The target is a Fido domain-containing protein from Actinomycetota.

Target sequence: MRHVEFVMEREGTGPIRDAGLVESALFRPSTTVMGADAYPSIGEKAAALLHSLCLNHPLVDGNKRLAAASALILLQINGHRASLTNDELFALTMGVASGTMRDVPTIATRLNVVPRASAP

Starting minibinder sequence: MSQEERDRAFEEEVEERLKILKKLLDHAKVNLAPEDIDDVADQAKRFLLRDGEMPEKFVNKFISLLKELLEEASRQ

The two are predicted to dock like this:
């Protein structure tokens, strides 16, 4: 499996460039590589976004909720939704932020991603 | 952490999240009807307001700007 390569941000006095790190993780290379690499599913992309954003800003609990909201929005703009309750999403988000849940495929499964019911 | 520092952190985080979403929308073809935009925004708002830990003013700012981004992206 090809590991995700980040441009590591040095410790700074200001906000970390989270947009650049997330963009690199989500949009790095679109070419399928022989040897089993495949494009992540939209559920895995949302899980990676949630995971990355939860771990980049430890300052306030509200930032974790914004990370979860961003993952939900990514699903919605791609014709999907997370079919879990708000309580379940909150528990998943706290598990990710605490480091209890680190596995992106497992997080994707917990999001329980389904197509939006906008087309019969 | 003081309230002023907490407010600044929320404001910066809202701004950062909207930058990420704008980049995602720029790379994706978005086809959302106006009612779908409202549904997306309403669900996000309810989640963000769930237990009161995010001040409503920052949630409302995020939601208002999110709707603008989605409307812009849907006109492509």

The structures and binding effects described here, however plausible, were computed rather than measured.

## Mutant 1: A44I

One substitution was made in the binder's second helix: A44I. The predicted outcome for binding was a large improvement. Alanine had made no consistent contact, whereas isoleucine reached A69, L72 and I73 on a target helix. The larger branched side chain probably filled a hydrophobic gap, outweighing the loss of a hydrogen bond from binder Q43 to target Q76. A44I became part of the parent sequence.

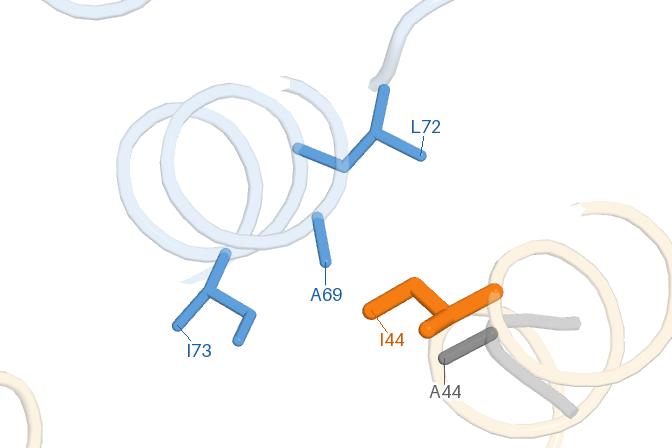
A44I beside target A69, L72 and I73, with the old side chain in gray, the new one in orange and target residues in blue. Dashes in these pictures mark polar contacts in a single prediction; a bond that most other predictions lack is treated as absent in the text.

## Mutant 2: A9E

The call for A9E, in the first helix, was that predicted binding stayed flat. Alanine had no lasting contact, and glutamate only grazed target V60, so the position seemed too peripheral to matter much. The substitution was not kept.

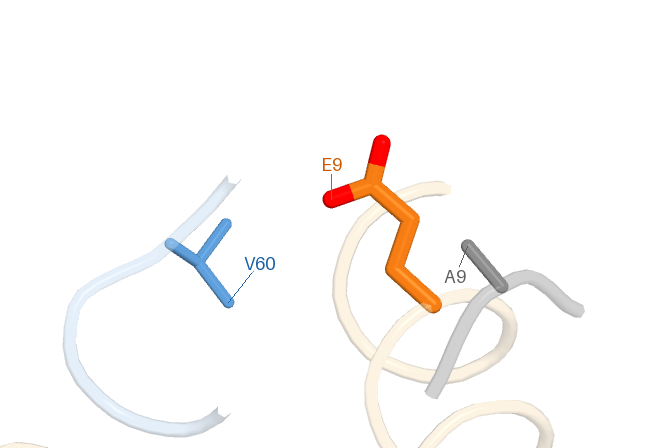
A9E with target V60.

## Mutant 3: H27W

Following H27W, in the first helix, the complex was predicted to be less stable. Histidine had rested against target F27, while tryptophan lay against target S30 instead. Trading an aromatic partner for a small polar one may have been the cost, even though binder L21 gained contact with target S70 and binder Q43 recovered its hydrogen bond. The parent sequence kept histidine.

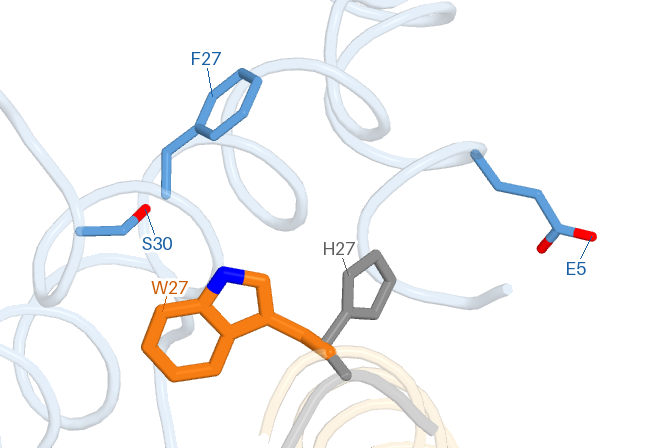
H27W with target E5, F27 and S30.

## Mutant 4: K23Y, H27F, V40E and M54Y

Four substitutions were made together: K23Y and H27F in the first helix, V40E in the second and M54Y in the loop after it. The predicted outcome was a steep decline in binding.

Binder Y23 lay against target L26 and F27 but gave up lysine's salt bridge to target E23, while the new phenylalanine kept histidine's partner, target F27. Binder Y54 stayed against target R65 and L66 and hydrogen-bonded to the G62 backbone. Binder E40 lost valine's contact with target L72, gaining a hydrogen bond to target Q76 and salt bridges to R81 and R116. Those ion pairs may not have repaid the cost of placing a charge beside a hydrophobic patch, but no substitution could be blamed individually. None was kept.

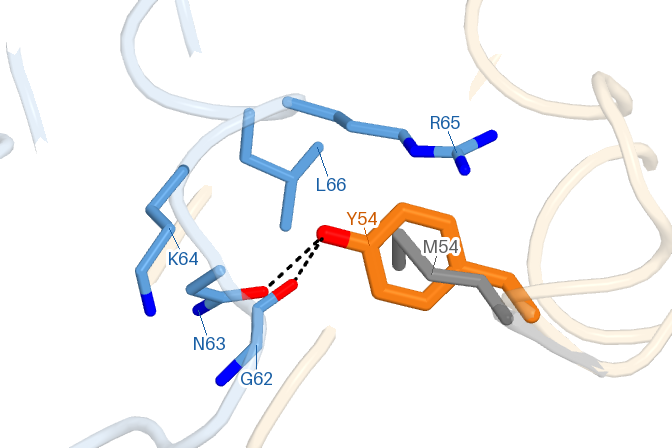
M54Y with target G62, N63, K64, R65 and L66.

## Mutant 5: L24K

For L24K, in the first helix, the call was essentially unchanged predicted binding. Leucine had touched target F6 and L74; lysine lay against target F27, and binder R17 lost contact with target L66. Lysine's long aliphatic stem may have replaced some of the lost packing. Leucine stayed.

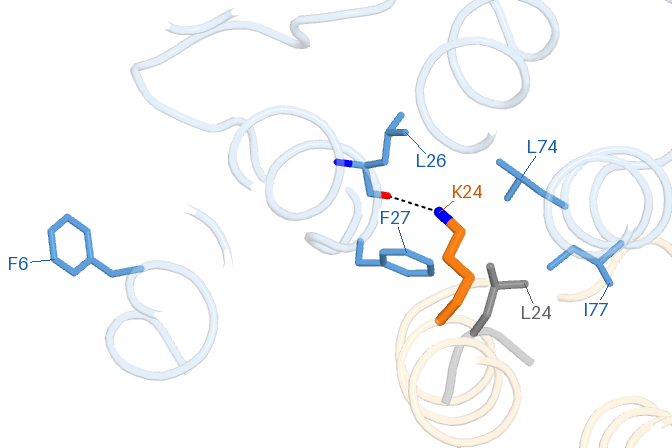
L24K among target F6, L26, F27, L74 and I77.

## Mutant 6: L48F

Following L48F, in the second helix, the modelled complex was far more stable. Leucine had contacted target R65 and L66. Phenylalanine sat against R65 and A69, where a flat ring could plausibly cover both the arginine's stem and the small alanine.

The binder also shifted on the target. Its E13 formed a salt bridge with target R65, its I20 reached target L66 and its L21 reached target S70. Meanwhile, binder F10, E13 and F47 left target V60, N63 and R65, respectively. The gain may therefore have come from the new seating as well as the ring itself. L48F joined A44I in the parent sequence.

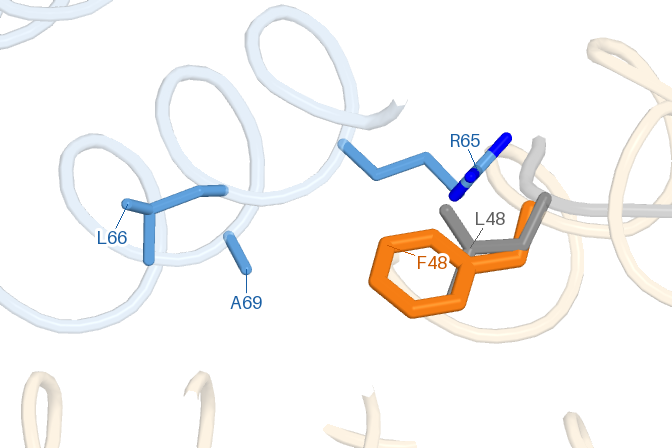
L48F beside target R65, L66 and A69.

## Mutant 7: R17M

The first helix received one substitution, R17M, and the predicted outcome for binding was no real change. Arginine had contacted target L59 and L66 and hydrogen-bonded to the D61 backbone. Methionine settled against target R65 and L66, while binder K23 and L24 picked up target L26 and L49, respectively. New nonpolar packing apparently balanced the lost hydrogen bond. The parent sequence stayed as it was.

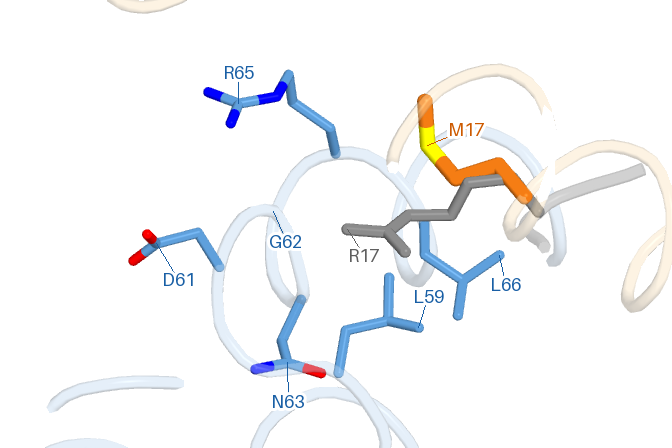
R17M with target L59, D61, R65, L66 and their neighbours.

## Mutant 8: L70F

The call for L70F, in the third helix, was that predicted binding fell sharply. Leucine had only brushed target I73, and the mutant could not be placed reliably on the target. So marginal a contact did not explain the loss, although the bulkier ring might have disturbed the binder's own helix packing. Leucine was retained.

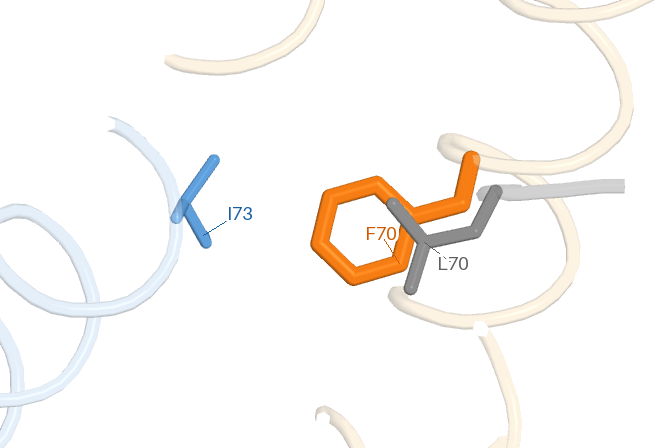
L70F with target I73.

## Mutant 9: K19R

Following K19R, in the first helix, the complex was predicted to be about equally stable. Neither side chain held a steady contact with the target, and the positive charge was conserved. A new contact between binder E53 and target D61 brought no evident benefit, and the parent sequence was unchanged.

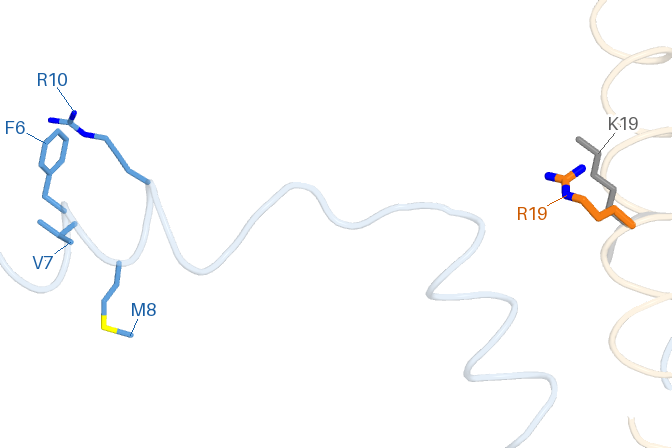
K19R with target F6, V7, M8 and R10.

## Mutant 10: Q76H

A substitution was made at the binder's C terminus: Q76H. The computed outcome was a large decline in binding. Neither glutamine nor histidine engaged the target consistently. The binder moved on the target, but the local contacts offered no explanation. Glutamine was kept.

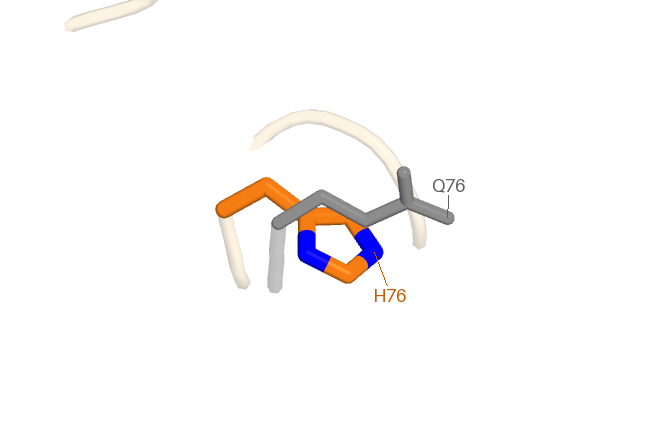
Q76H, with the old binder laid onto the new pose and no target residue near enough to draw.

## Mutant 11: K22E, K29V, L32H and L66F

For K22E in the first helix, K29V and L32H in the following loop, and L66F in the third helix, the call was much weaker predicted binding. No trustworthy arrangement of the complex emerged. In the parent sequence, L32 had covered target Q76 and I77, and binder L66 had met target I73. Binder K29 only skimmed target I77, and K22 had no regular partner. A polar histidine or an oversized phenylalanine could have spoiled this largely hydrophobic packing, but their effects were not separated. The set was dropped.

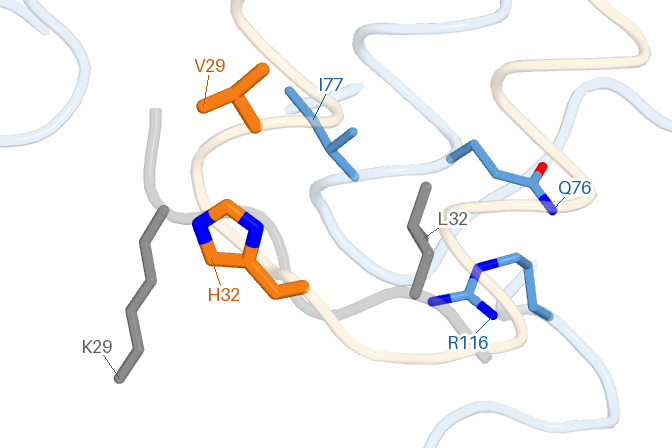
L32H and K29V, with the mutant laid onto the earlier pose beside target Q76, I77 and R116.

## Mutant 12: E13A, K19F, L21W and K29W

Following E13A, K19F and L21W in the first helix and K29W in the loop, the complex was predicted to be far less stable. Its geometry was too uncertain to read new contacts. E13A removed the carboxylate that had paired with target R65, and L21W put a large indole where leucine had fitted against target L66, S70 and I73. Either could have hurt, and the two lysine replacements could not be excluded, although those lysines had made little or no contact. None was carried forward.

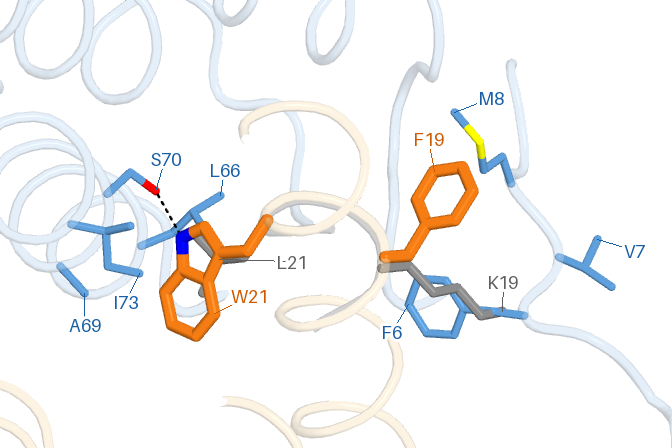
L21W and K19F with target F6, V7, M8, L66, A69, S70 and I73.

## Mutant 13: H27N

One substitution, H27N, was made in the first helix. The predicted outcome for binding was no appreciable change. Asparagine kept only a trace of histidine's contact with target F27. That contact thus seemed dispensable, suggesting that tryptophan's earlier penalty owed more to its bulk than to leaving F27. Histidine remained.

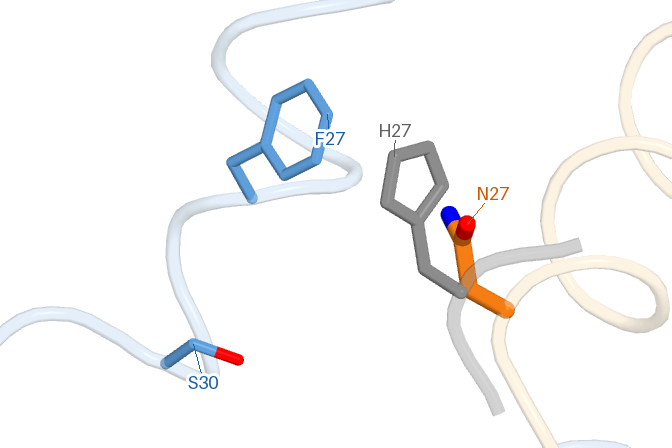
H27N with target F27 and S30.

## Mutant 14: D36E

The call for D36E, in the second helix, was that predicted binding held level. Both acids formed a salt bridge with target R116 and a backbone hydrogen bond to target Q76. Glutamate lost the hydrogen bond to target S118, which apparently mattered little. Aspartate was retained.

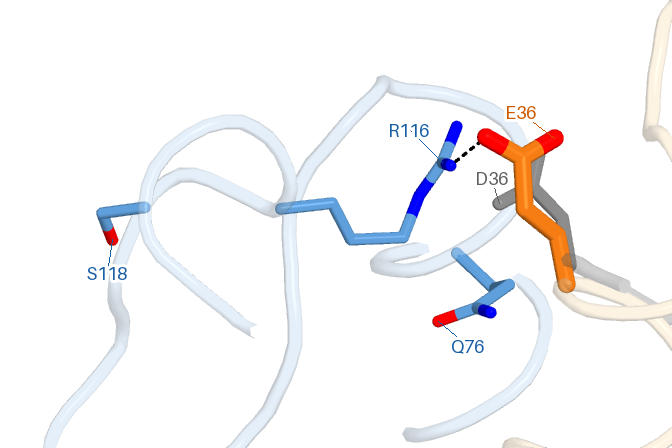
D36E with target Q76, R116 and S118.

## Mutant 15: K29W, Q43M, L70M and E72Y

Following K29W in the loop, Q43M in the second helix, and L70M and E72Y in the third, the computed complex was much less stable. The mutant had no dependable docking position. Binder Q43 had lain against target L72 and hydrogen-bonded to the A82 backbone, a bond methionine could not reproduce. Binder K29, L70 and E72 had only glanced off target I77, I73 and R2, respectively. Loss of the glutamine's bond and disturbance of the binder's fold were both possible causes. The set was not kept.

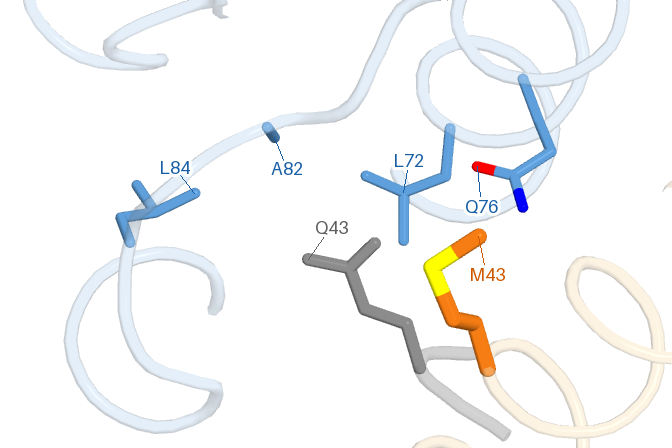
Q43M with target L72, Q76, A82 and L84.

## Mutant 16: E16A, R17M, K19R and H27M

Four substitutions were made in the first helix: E16A, R17M, K19R and H27M. The predicted outcome for binding was an improvement. Binder E16 had scarcely reached target I16, whereas alanine nestled against target P15 and I16. Binder M17 again exchanged arginine's hydrogen bond for packing against target R65 and L66, and R19 still had no steady partner. Binder M27 kept target F27 and added L26. Elsewhere, binder E12, I20 and L24 gained target P15, I16 and L49, respectively.

A less charged helix face plausibly suited this nonpolar surface. R17M and K19R had each been neutral alone, which pointed toward E16A, H27M or a joint effect, without distinguishing among them. All four were kept.

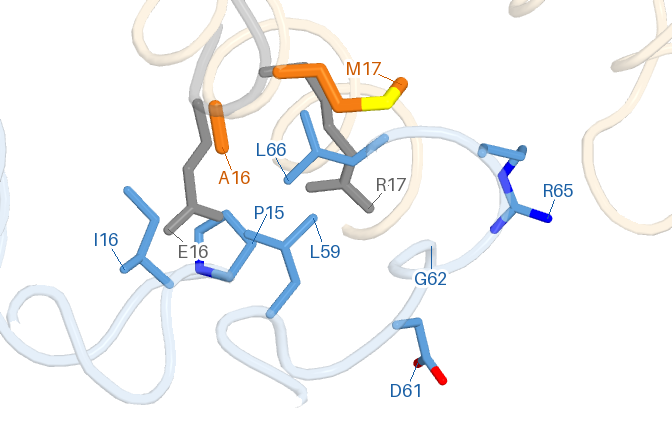
R17M and E16A with target P15, I16, L59, D61, G62, R65 and L66.

## The best design and what the target wants

Mutant 16 was the best design overall, with far better predicted binding than the start. It carried E16A, R17M, K19R, H27M, A44I and L48F.

Final sequence: MSQEERDRAFEEEVEAMLRILKKLLDMAKVNLAPEDIDDVADQIKRFFLRDGEMPEKFVNKFISLLKELLEEASRQ

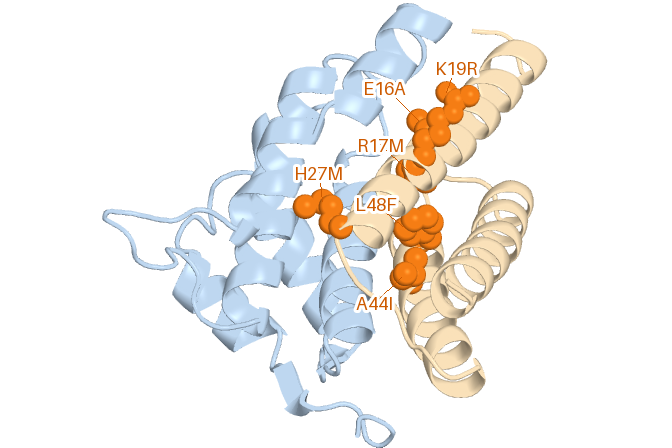
The whole final complex, with the target in pale blue, the binder in pale orange and the side chains that differ from the start as orange spheres.

Above all, the predictions favored hydrophobic coverage of the target helix running from R65 to I77. The clearest gains came from a branched aliphatic residue at binder position 44 and an aromatic ring at 48. Binder L21, L25, V30, L32, V40 and L66 lined the same helix, and F47 extended the patch to target L89, F90 and T93. Along the binder's first helix, a small residue at 16 and flexible nonpolar residues at 17 and 27 were favored as part of a group, alongside I20 and L24.

Around this core, the favored design matched charges: binder E13, D51 and E53 with target R65, an acid of either length at 36 with target R116, and binder R50 with target D87. Binder Q43 supplied a hydrogen bond to the target backbone.

The predictions disfavored tryptophan at binder position 27, phenylalanine at 70 and, for unclear reasons, histidine at 76. Polar or charged residues at 32 and 40, large rings at 21 and 66, and removal of the polar groups at 13 and 43 also warranted caution, though these were tested only in combinations.